The target is peptidyl-tRNA hydrolase.

Target sequence: MKQVIAARTDIGMGQGKLAAQVAHASLNAYEYTDDRAVRRWKDEGQTKVVVKVGSERELYERSEEAKRAGLPTGLISDAGRTQLEPGTPTALAIGPAPDADVDQITGDLSLF

Starting nanobody, numbered sequentially along the chain: EVQLVESGGGLVQPGGSLRLSCAASGFRSSPYYGAWFRQAPGKEREGVSGINTGSGDTYYADSVKGRFTISSDNAKNTVYLQMNSLRPEDTAVYYCARIYLNNGGFLKPIFYNYWGKGTLVTVSS

This is the structural model for those sequences.
């Protein structure tokens, strides 16, 4: 069981903002994960891997691929408290799910 | 198993009112952003209103401001949309959706993972 978080490298996030966006994505995908999968993931130490993506388009494409595969997803953008306008995506978490299932979506992406 | 179920749609005359409900079951007990979207035939799904159930903050599309009111009952795990002064252009299938907090894409459908089946609202003479 693992969770993979794809974070954008093309938008100049500072280290603190990157860390926060990764954490938001991780927690968001966890909330969509069924209890049995969560228990297995927690028992295995809640493994998380952060990988790179180079564009907004690639985040959207990977999000749709993961949803089609029935995997838990968390697509995150910058928080906006004053608007209901489309946000810019910053990070995508996939899983927790079996390693092989997550690798089908993210296995070609470089480690951060 | 998680579910969102809309109710309260129907046929109403211009100037009338409807109250939509979105009942949720099977969700984790966590703060969330609840939203209503609508889709008219031949058009893209558009954001109508949203509520942050943690802070109580609400948002409205310009086309519905002053006519629609979103609210939540956290004890019942239900989000409501009170629609007043309805117009023919409000005719659409209304969907409720949910996303856990700390997400900036409130009215962009791709961010939402849980959706209801929709309830039809028809505003006509």

All structures and outcomes here were computed, and none was confirmed by experiment.

The first step was Asn102Tyr in the binder's CDR3, and its predicted effect on target engagement was negligible. Asn102 had hydrogen-bonded to and packed against target His24, whereas the tyrosine found no stable partner. Binder Tyr114 also lost its hydrogen bond to the backbone of target Tyr32. These contacts appeared dispensable, and the starting sequence remained the working design.

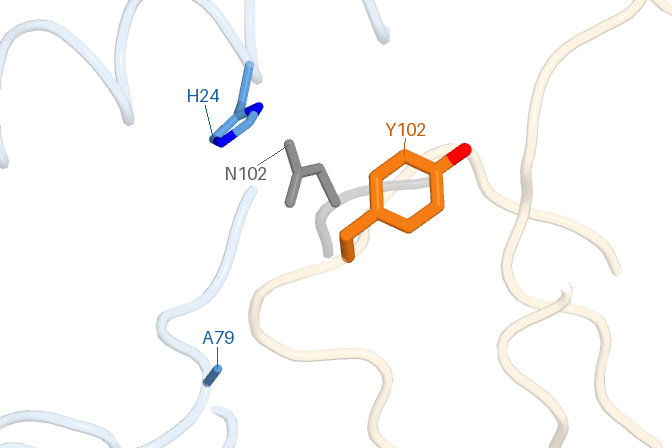
Asn102Tyr near target His24 and Ala79, with the old side chain gray, the new one orange and target residues blue. Only one of the repeated predictions is pictured each time, with dashes for its possible hydrogen bonds; only those that persist from model to model count as bonds in the text.

For Arg28Glu/Tyr100Leu/Ile110Leu, the result was a loss of predicted binding. In CDR1, Arg28 had formed a salt bridge with target Asp35. In CDR3, Tyr100 had packed on target Glu31 and Tyr32, and Ile110 on target Tyr60, Glu64 and Leu75. The variant could not be placed reliably. A glutamate facing Asp35 might have been repelled, but no single substitution could be blamed.

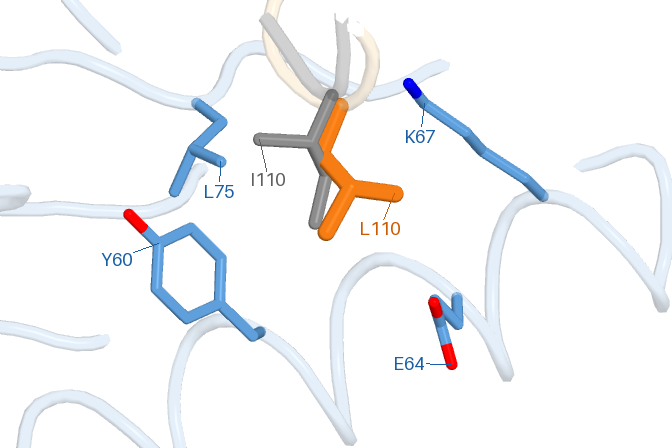
Ile110Leu among target Tyr60, Glu64, Lys67 and Leu75.

Leu101Ala/Ile110Thr, both in CDR3, weakened modelled binding. Leu101 had made no lasting contact, while threonine placed a hydroxyl where Ile110 had offered only hydrocarbon. That was a plausible cost, although the new pose was too uncertain to confirm it.

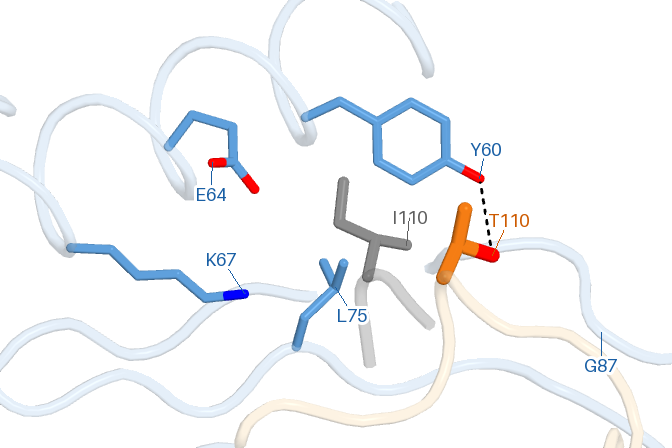
Ile110Thr beside target Tyr60, Glu64 and Leu75.

With Asn113Tyr in CDR3, predicted engagement improved. The asparagine had packed on target Tyr32 and hydrogen-bonded to target Thr73, and the tyrosine kept only the packing. Binder Arg28 and Asn102 lost some packing too. A broad ring against Tyr32 may have outweighed these losses, though the contacts alone did not explain the gain. This variant became the working design.

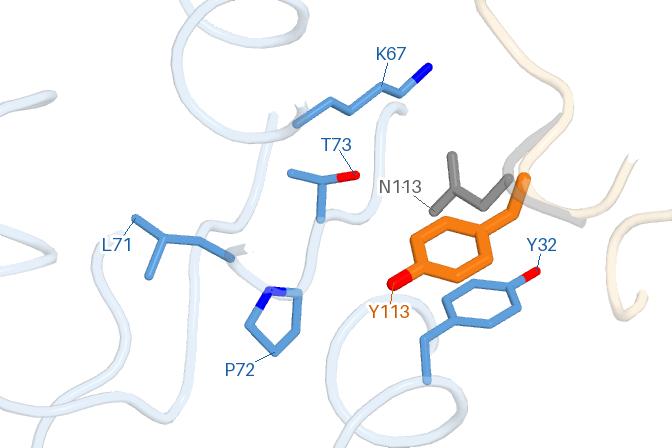
Asn113Tyr near target Tyr32, Pro72 and Thr73.

Ile99Thr/Ile110Val/Tyr113Gln produced a large loss of computed binding, with no dependable pose. Binder Ile99 had only grazed target Tyr32, but the other two substitutions shortened the side chain against target Leu75 and removed the ring against Tyr32. Their effects could not be separated.

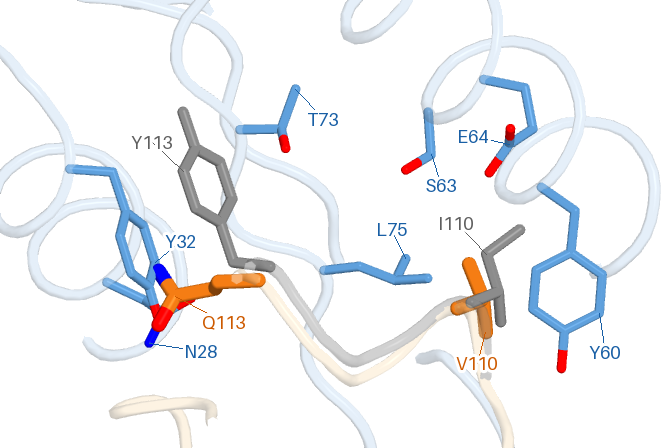
Ile110Val/Tyr113Gln laid onto the earlier design's pose, near target Tyr32, Tyr60 and Leu75.

Ile110Ser weakened predicted binding. The serine variant had no well-defined placement, but this step isolated the position. A small polar side chain probably could not cover the surface of target Tyr60, Glu64 and Leu75 as isoleucine had.

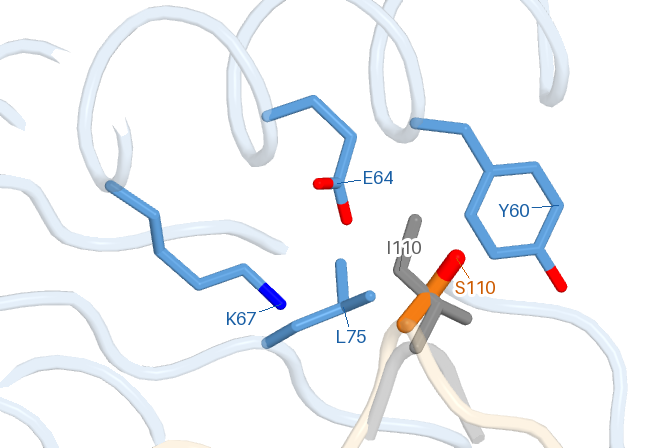
Ile110Ser facing target Tyr60, Glu64 and Leu75.

The CDR3 combination Gly104Tyr/Leu107Tyr/Phe111Trp reduced modelled engagement. Gly104 had brushed target Ala79 and Gln83, and Leu107 target Leu84, while Phe111 had packed on target Leu75, Ser77, Gly87 and Pro89. All three side chains grew, so crowding was possible, but the uncertain pose could not show where.

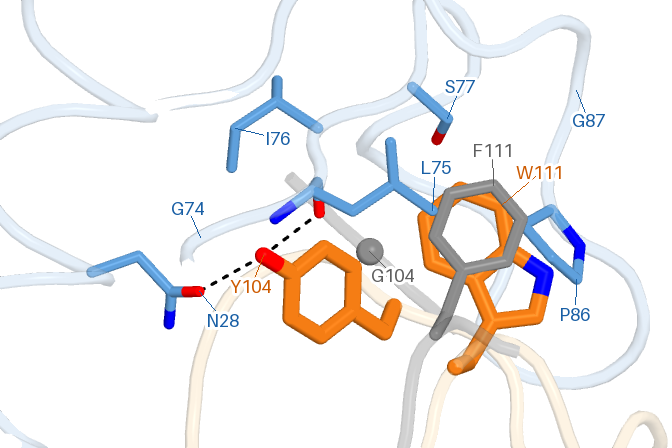
Phe111Trp/Gly104Tyr near target Leu75, Ser77 and Pro86.

For Lys108Tyr in CDR3, predicted binding was on a par with the working design. Both side chains packed on target Pro86, and binder Tyr113 added a contact with target Pro72. The proline seemed to accept either a lysine chain or a ring, and the substitution was not kept at this step.

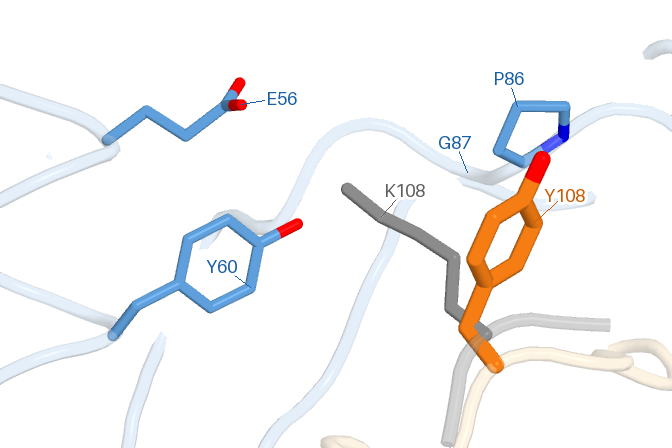
Lys108Tyr beside target Pro86 and Gly87.

Phe111Trp/Tyr112Asp greatly weakened computed binding and left the pose unresolved. Binder Tyr112 had lain only lightly against target Lys67. An aspartate might have paired with that lysine, but target Glu64 was also nearby, and the indole at binder position 111 may have fitted poorly against target Leu75.

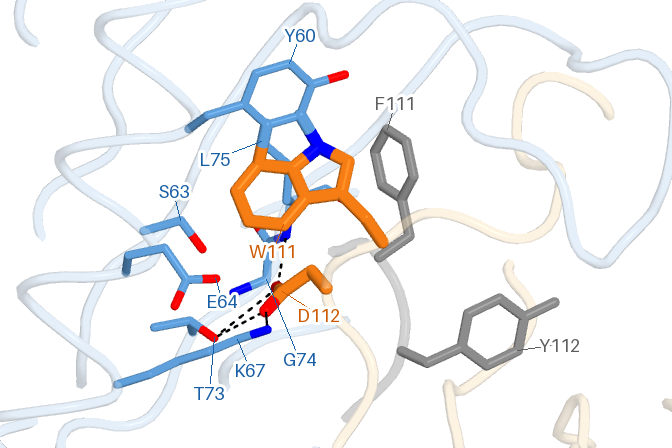
Phe111Trp/Tyr112Asp near target Glu64, Lys67 and Leu75.

Predicted engagement fell with Phe111Tyr/Tyr113Phe. This pair added a hydroxyl to the ring on target Leu75 and removed one from the ring on target Tyr32. No trustworthy pose emerged, so either could have been responsible, but keeping both positions aromatic was evidently not enough.

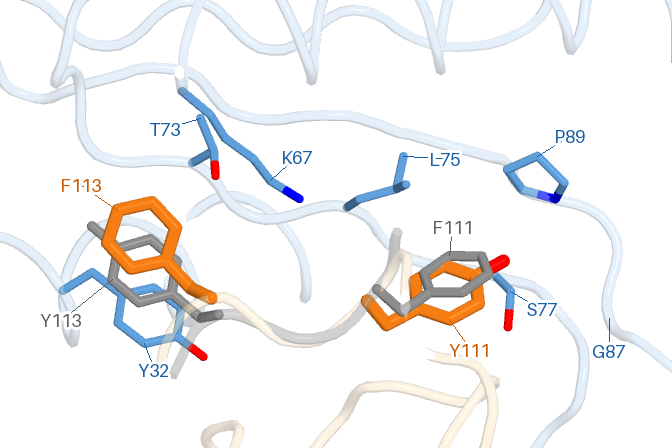
Phe111Tyr/Tyr113Phe near target Tyr32, Leu75 and Ser77.

The result for Leu107Val/Phe111Tyr was a loss of modelled binding, again without a reliable structure. Binder Leu107 had scarcely reached target Leu84. Every variant replacing Phe111 had fared worse, suggesting a snug, largely nonpolar site, although that position was never changed alone.

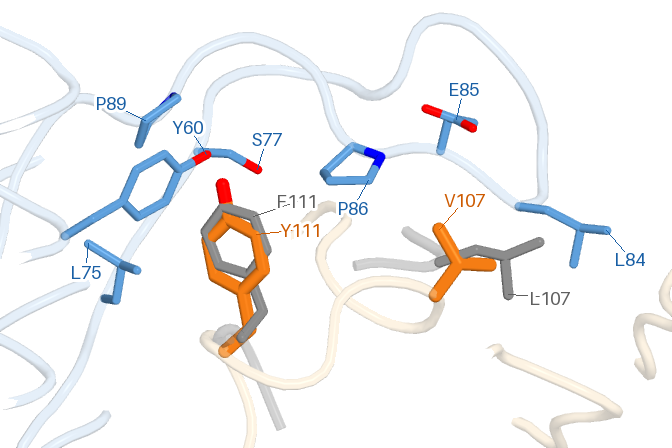
Phe111Tyr/Leu107Val near target Leu75, Leu84 and Pro89.

Leu101Asn/Asn102Met weakened predicted binding. In the working design, both binder residues lightly touched target Asn28, and Asn102 also grazed target His24 and Ile76. Such marginal contacts did not explain the loss, and the variant's placement was uncertain.

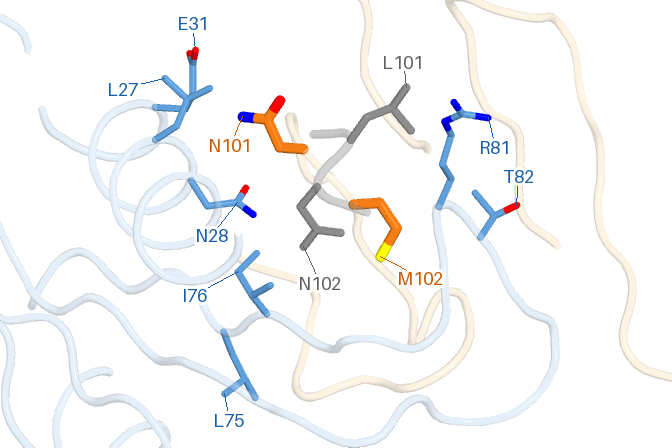
Leu101Asn/Asn102Met near target Asn28, Glu31 and Ile76.

Tyr59Arg in CDR2 left computed engagement about the same. The tyrosine had packed on target Gln83 and Leu84, while the arginine made no persistent contact. This packing apparently contributed little, and Tyr59 was retained.

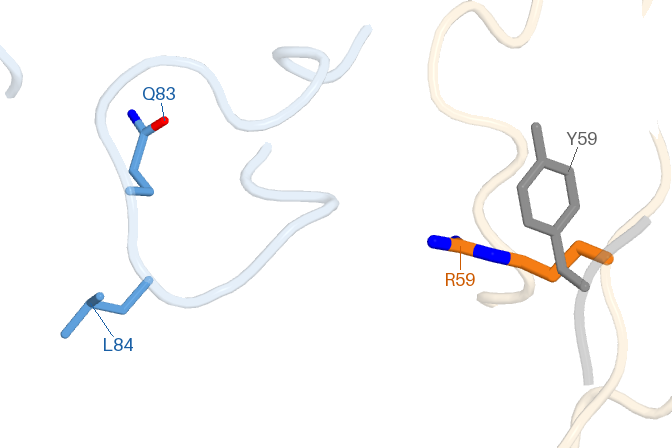
Tyr59Arg beside target Gln83 and Leu84.

For Tyr100Pro/Gly104Tyr/Lys108Tyr, the result was a large gain in predicted binding. The pose shifted, and Pro100 packed on target Asn28, giving up the old tyrosine's contacts with target Glu31 and Tyr32. Binder Phe27 now packed on those two residues. Tyr104 lay against target Asp78, Ala79 and Gln83, where glycine had hardly touched, and Tyr108 kept the contact with target Pro86. Binder Arg28 gained a hydrogen bond to the backbone of target Tyr30 but lost a salt bridge with Glu31, and Ile110 came off target Leu75.

Proline may have restrained CDR3 while Tyr104 filled unused space. Lys108Tyr had been neutral alone and Gly104Tyr had appeared in a losing combination, so credit went to the set, which became the working design.

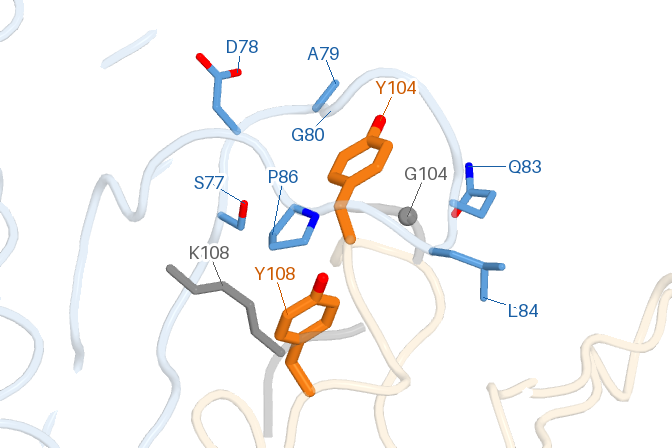
Gly104Tyr/Lys108Tyr near target Asp78, Ala79, Gln83 and Pro86.

Pro100Phe/Phe106Met/Tyr113Val, all in CDR3, greatly weakened modelled binding. Phe100 reached target Glu31 and Tyr32 as well as Asn28, while binder Phe27 lost its packing on Glu31. Met106 preserved the packing on target Gln83 and Leu84 and added a backbone hydrogen bond. Val113 touched target Tyr32 and Thr73 but lacked the tyrosine's packing on target Leu71 and Pro72 and its hydrogen bond to the Gly70 backbone. The new contacts seemingly could not make up for what was lost.

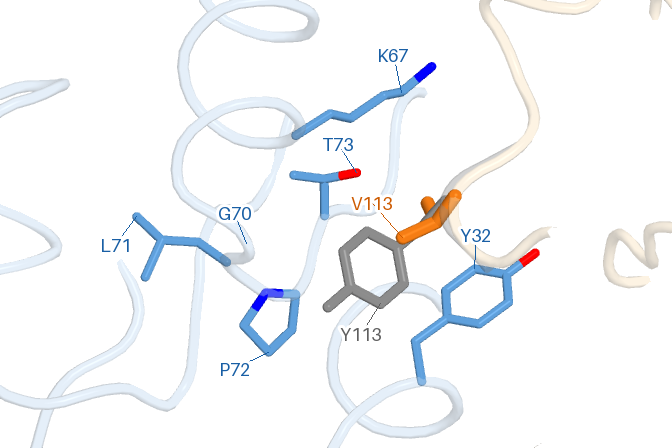
Tyr113Val near target Tyr32, Gly70, Leu71 and Pro72.

Asn103Thr/Tyr104Trp improved predicted engagement. Binder Asn103 had packed on target Ile76 and hydrogen-bonded to the backbone of Leu75 and Ser77, whereas threonine only brushed target Asn28 and Gln83. Trp104 kept the tyrosine's partners and extended to target Gly80, Thr82 and Pro86, and binder Tyr113 added packing on target Gly70. Wider coverage by the indole was a likely explanation, though it was not tested alone. Both substitutions were carried forward.

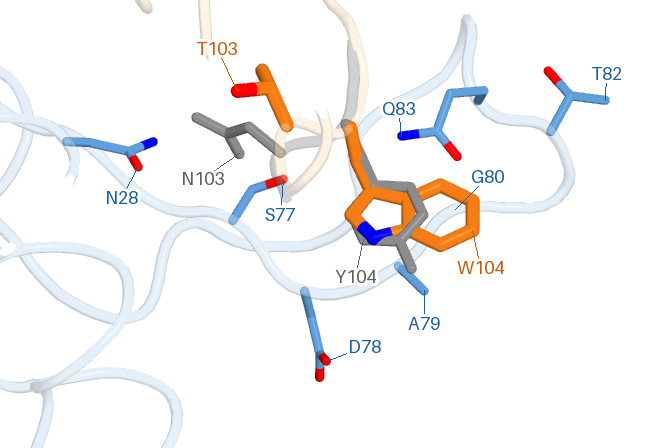
Tyr104Trp/Asn103Thr near target Asn28, Ala79, Gly80, Thr82 and Gln83.

Phe27His in CDR1 caused a large loss of computed binding. Phenylalanine had packed on target Glu31 and Tyr32, but histidine held no stable contact, and binder Arg28 and Ser29 lost hydrogen bonds to Glu31. The larger, nonpolar ring probably held this stretch of CDR1 against the target.

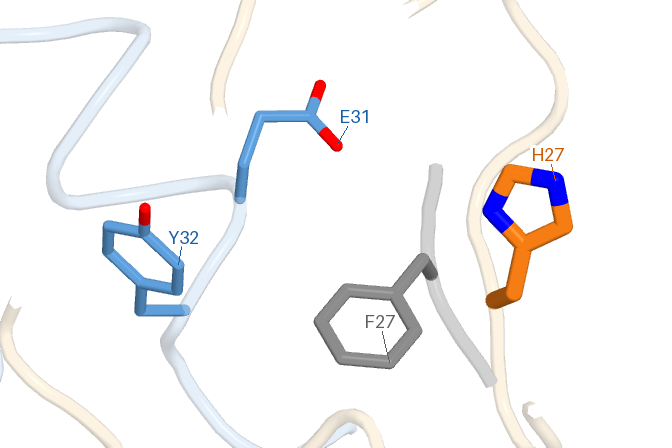
Phe27His beside target Glu31 and Tyr32.

With Arg28Lys, predicted binding was essentially unchanged. Lysine kept the packing on target Tyr30, the backbone hydrogen bond to Glu31 and the bond to the Thr33 backbone, but lost the salt bridge with target Asp35. That bridge therefore seemed inessential, and Arg28 stayed.

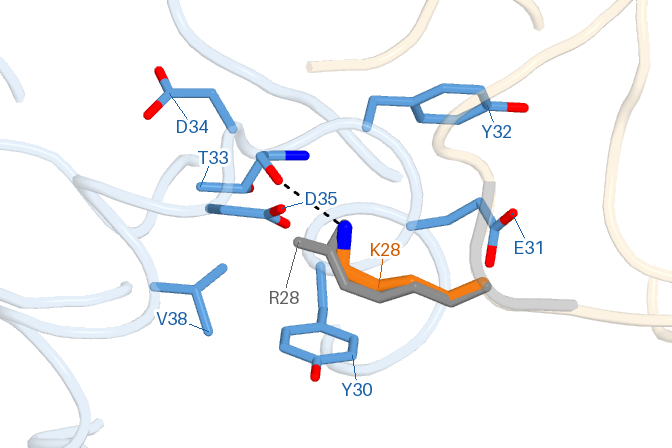
Arg28Lys near target Tyr30, Glu31, Thr33 and Asp35.

The best design overall carried Tyr100Pro/Asn103Thr/Gly104Trp/Lys108Tyr/Asn113Tyr. It had a confidently modelled interface and was predicted to bind far better than the starting nanobody.

Final sequence: EVQLVESGGGLVQPGGSLRLSCAASGFRSSPYYGAWFRQAPGKEREGVSGINTGSGDTYYADSVKGRFTISSDNAKNTVYLQMNSLRPEDTAVYYCARIPLNTWGFLYPIFYYYWGKGTLVTVSS

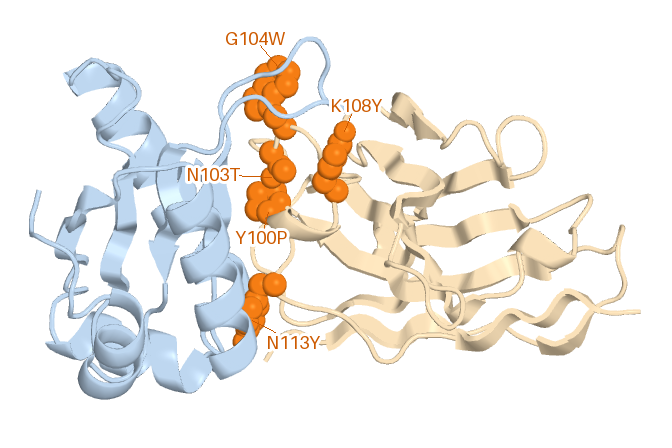
The whole final complex, with the target pale blue, the binder pale orange and side chains that differ from the start as orange spheres.

The predictions favored aromatic packing on two parts of this target. Around target Glu31 and Tyr32, they favored binder Phe27, together with Tyr113, which also reached target Gly70 to Pro72. On the target loop from Asp78 to Pro86, they favored a large ring at binder position 104, with tryptophan accompanied by Pro100 and Thr103 in the best design. Between these regions, the models supported keeping hydrophobic Ile110 against target Tyr60 and, less directly, Phe111 against target Leu75.

Binder positions 59, 102 and 108 each tolerated a substitution, and position 28 accepted either arginine or lysine. The clearest things to avoid were histidine at 27 and serine at 110. Replacing Phe111 or Tyr113 was also disfavored, though only in combinations. Overall, the predictions favored well-placed rings and nonpolar packing over the preservation of every hydrogen bond or salt bridge.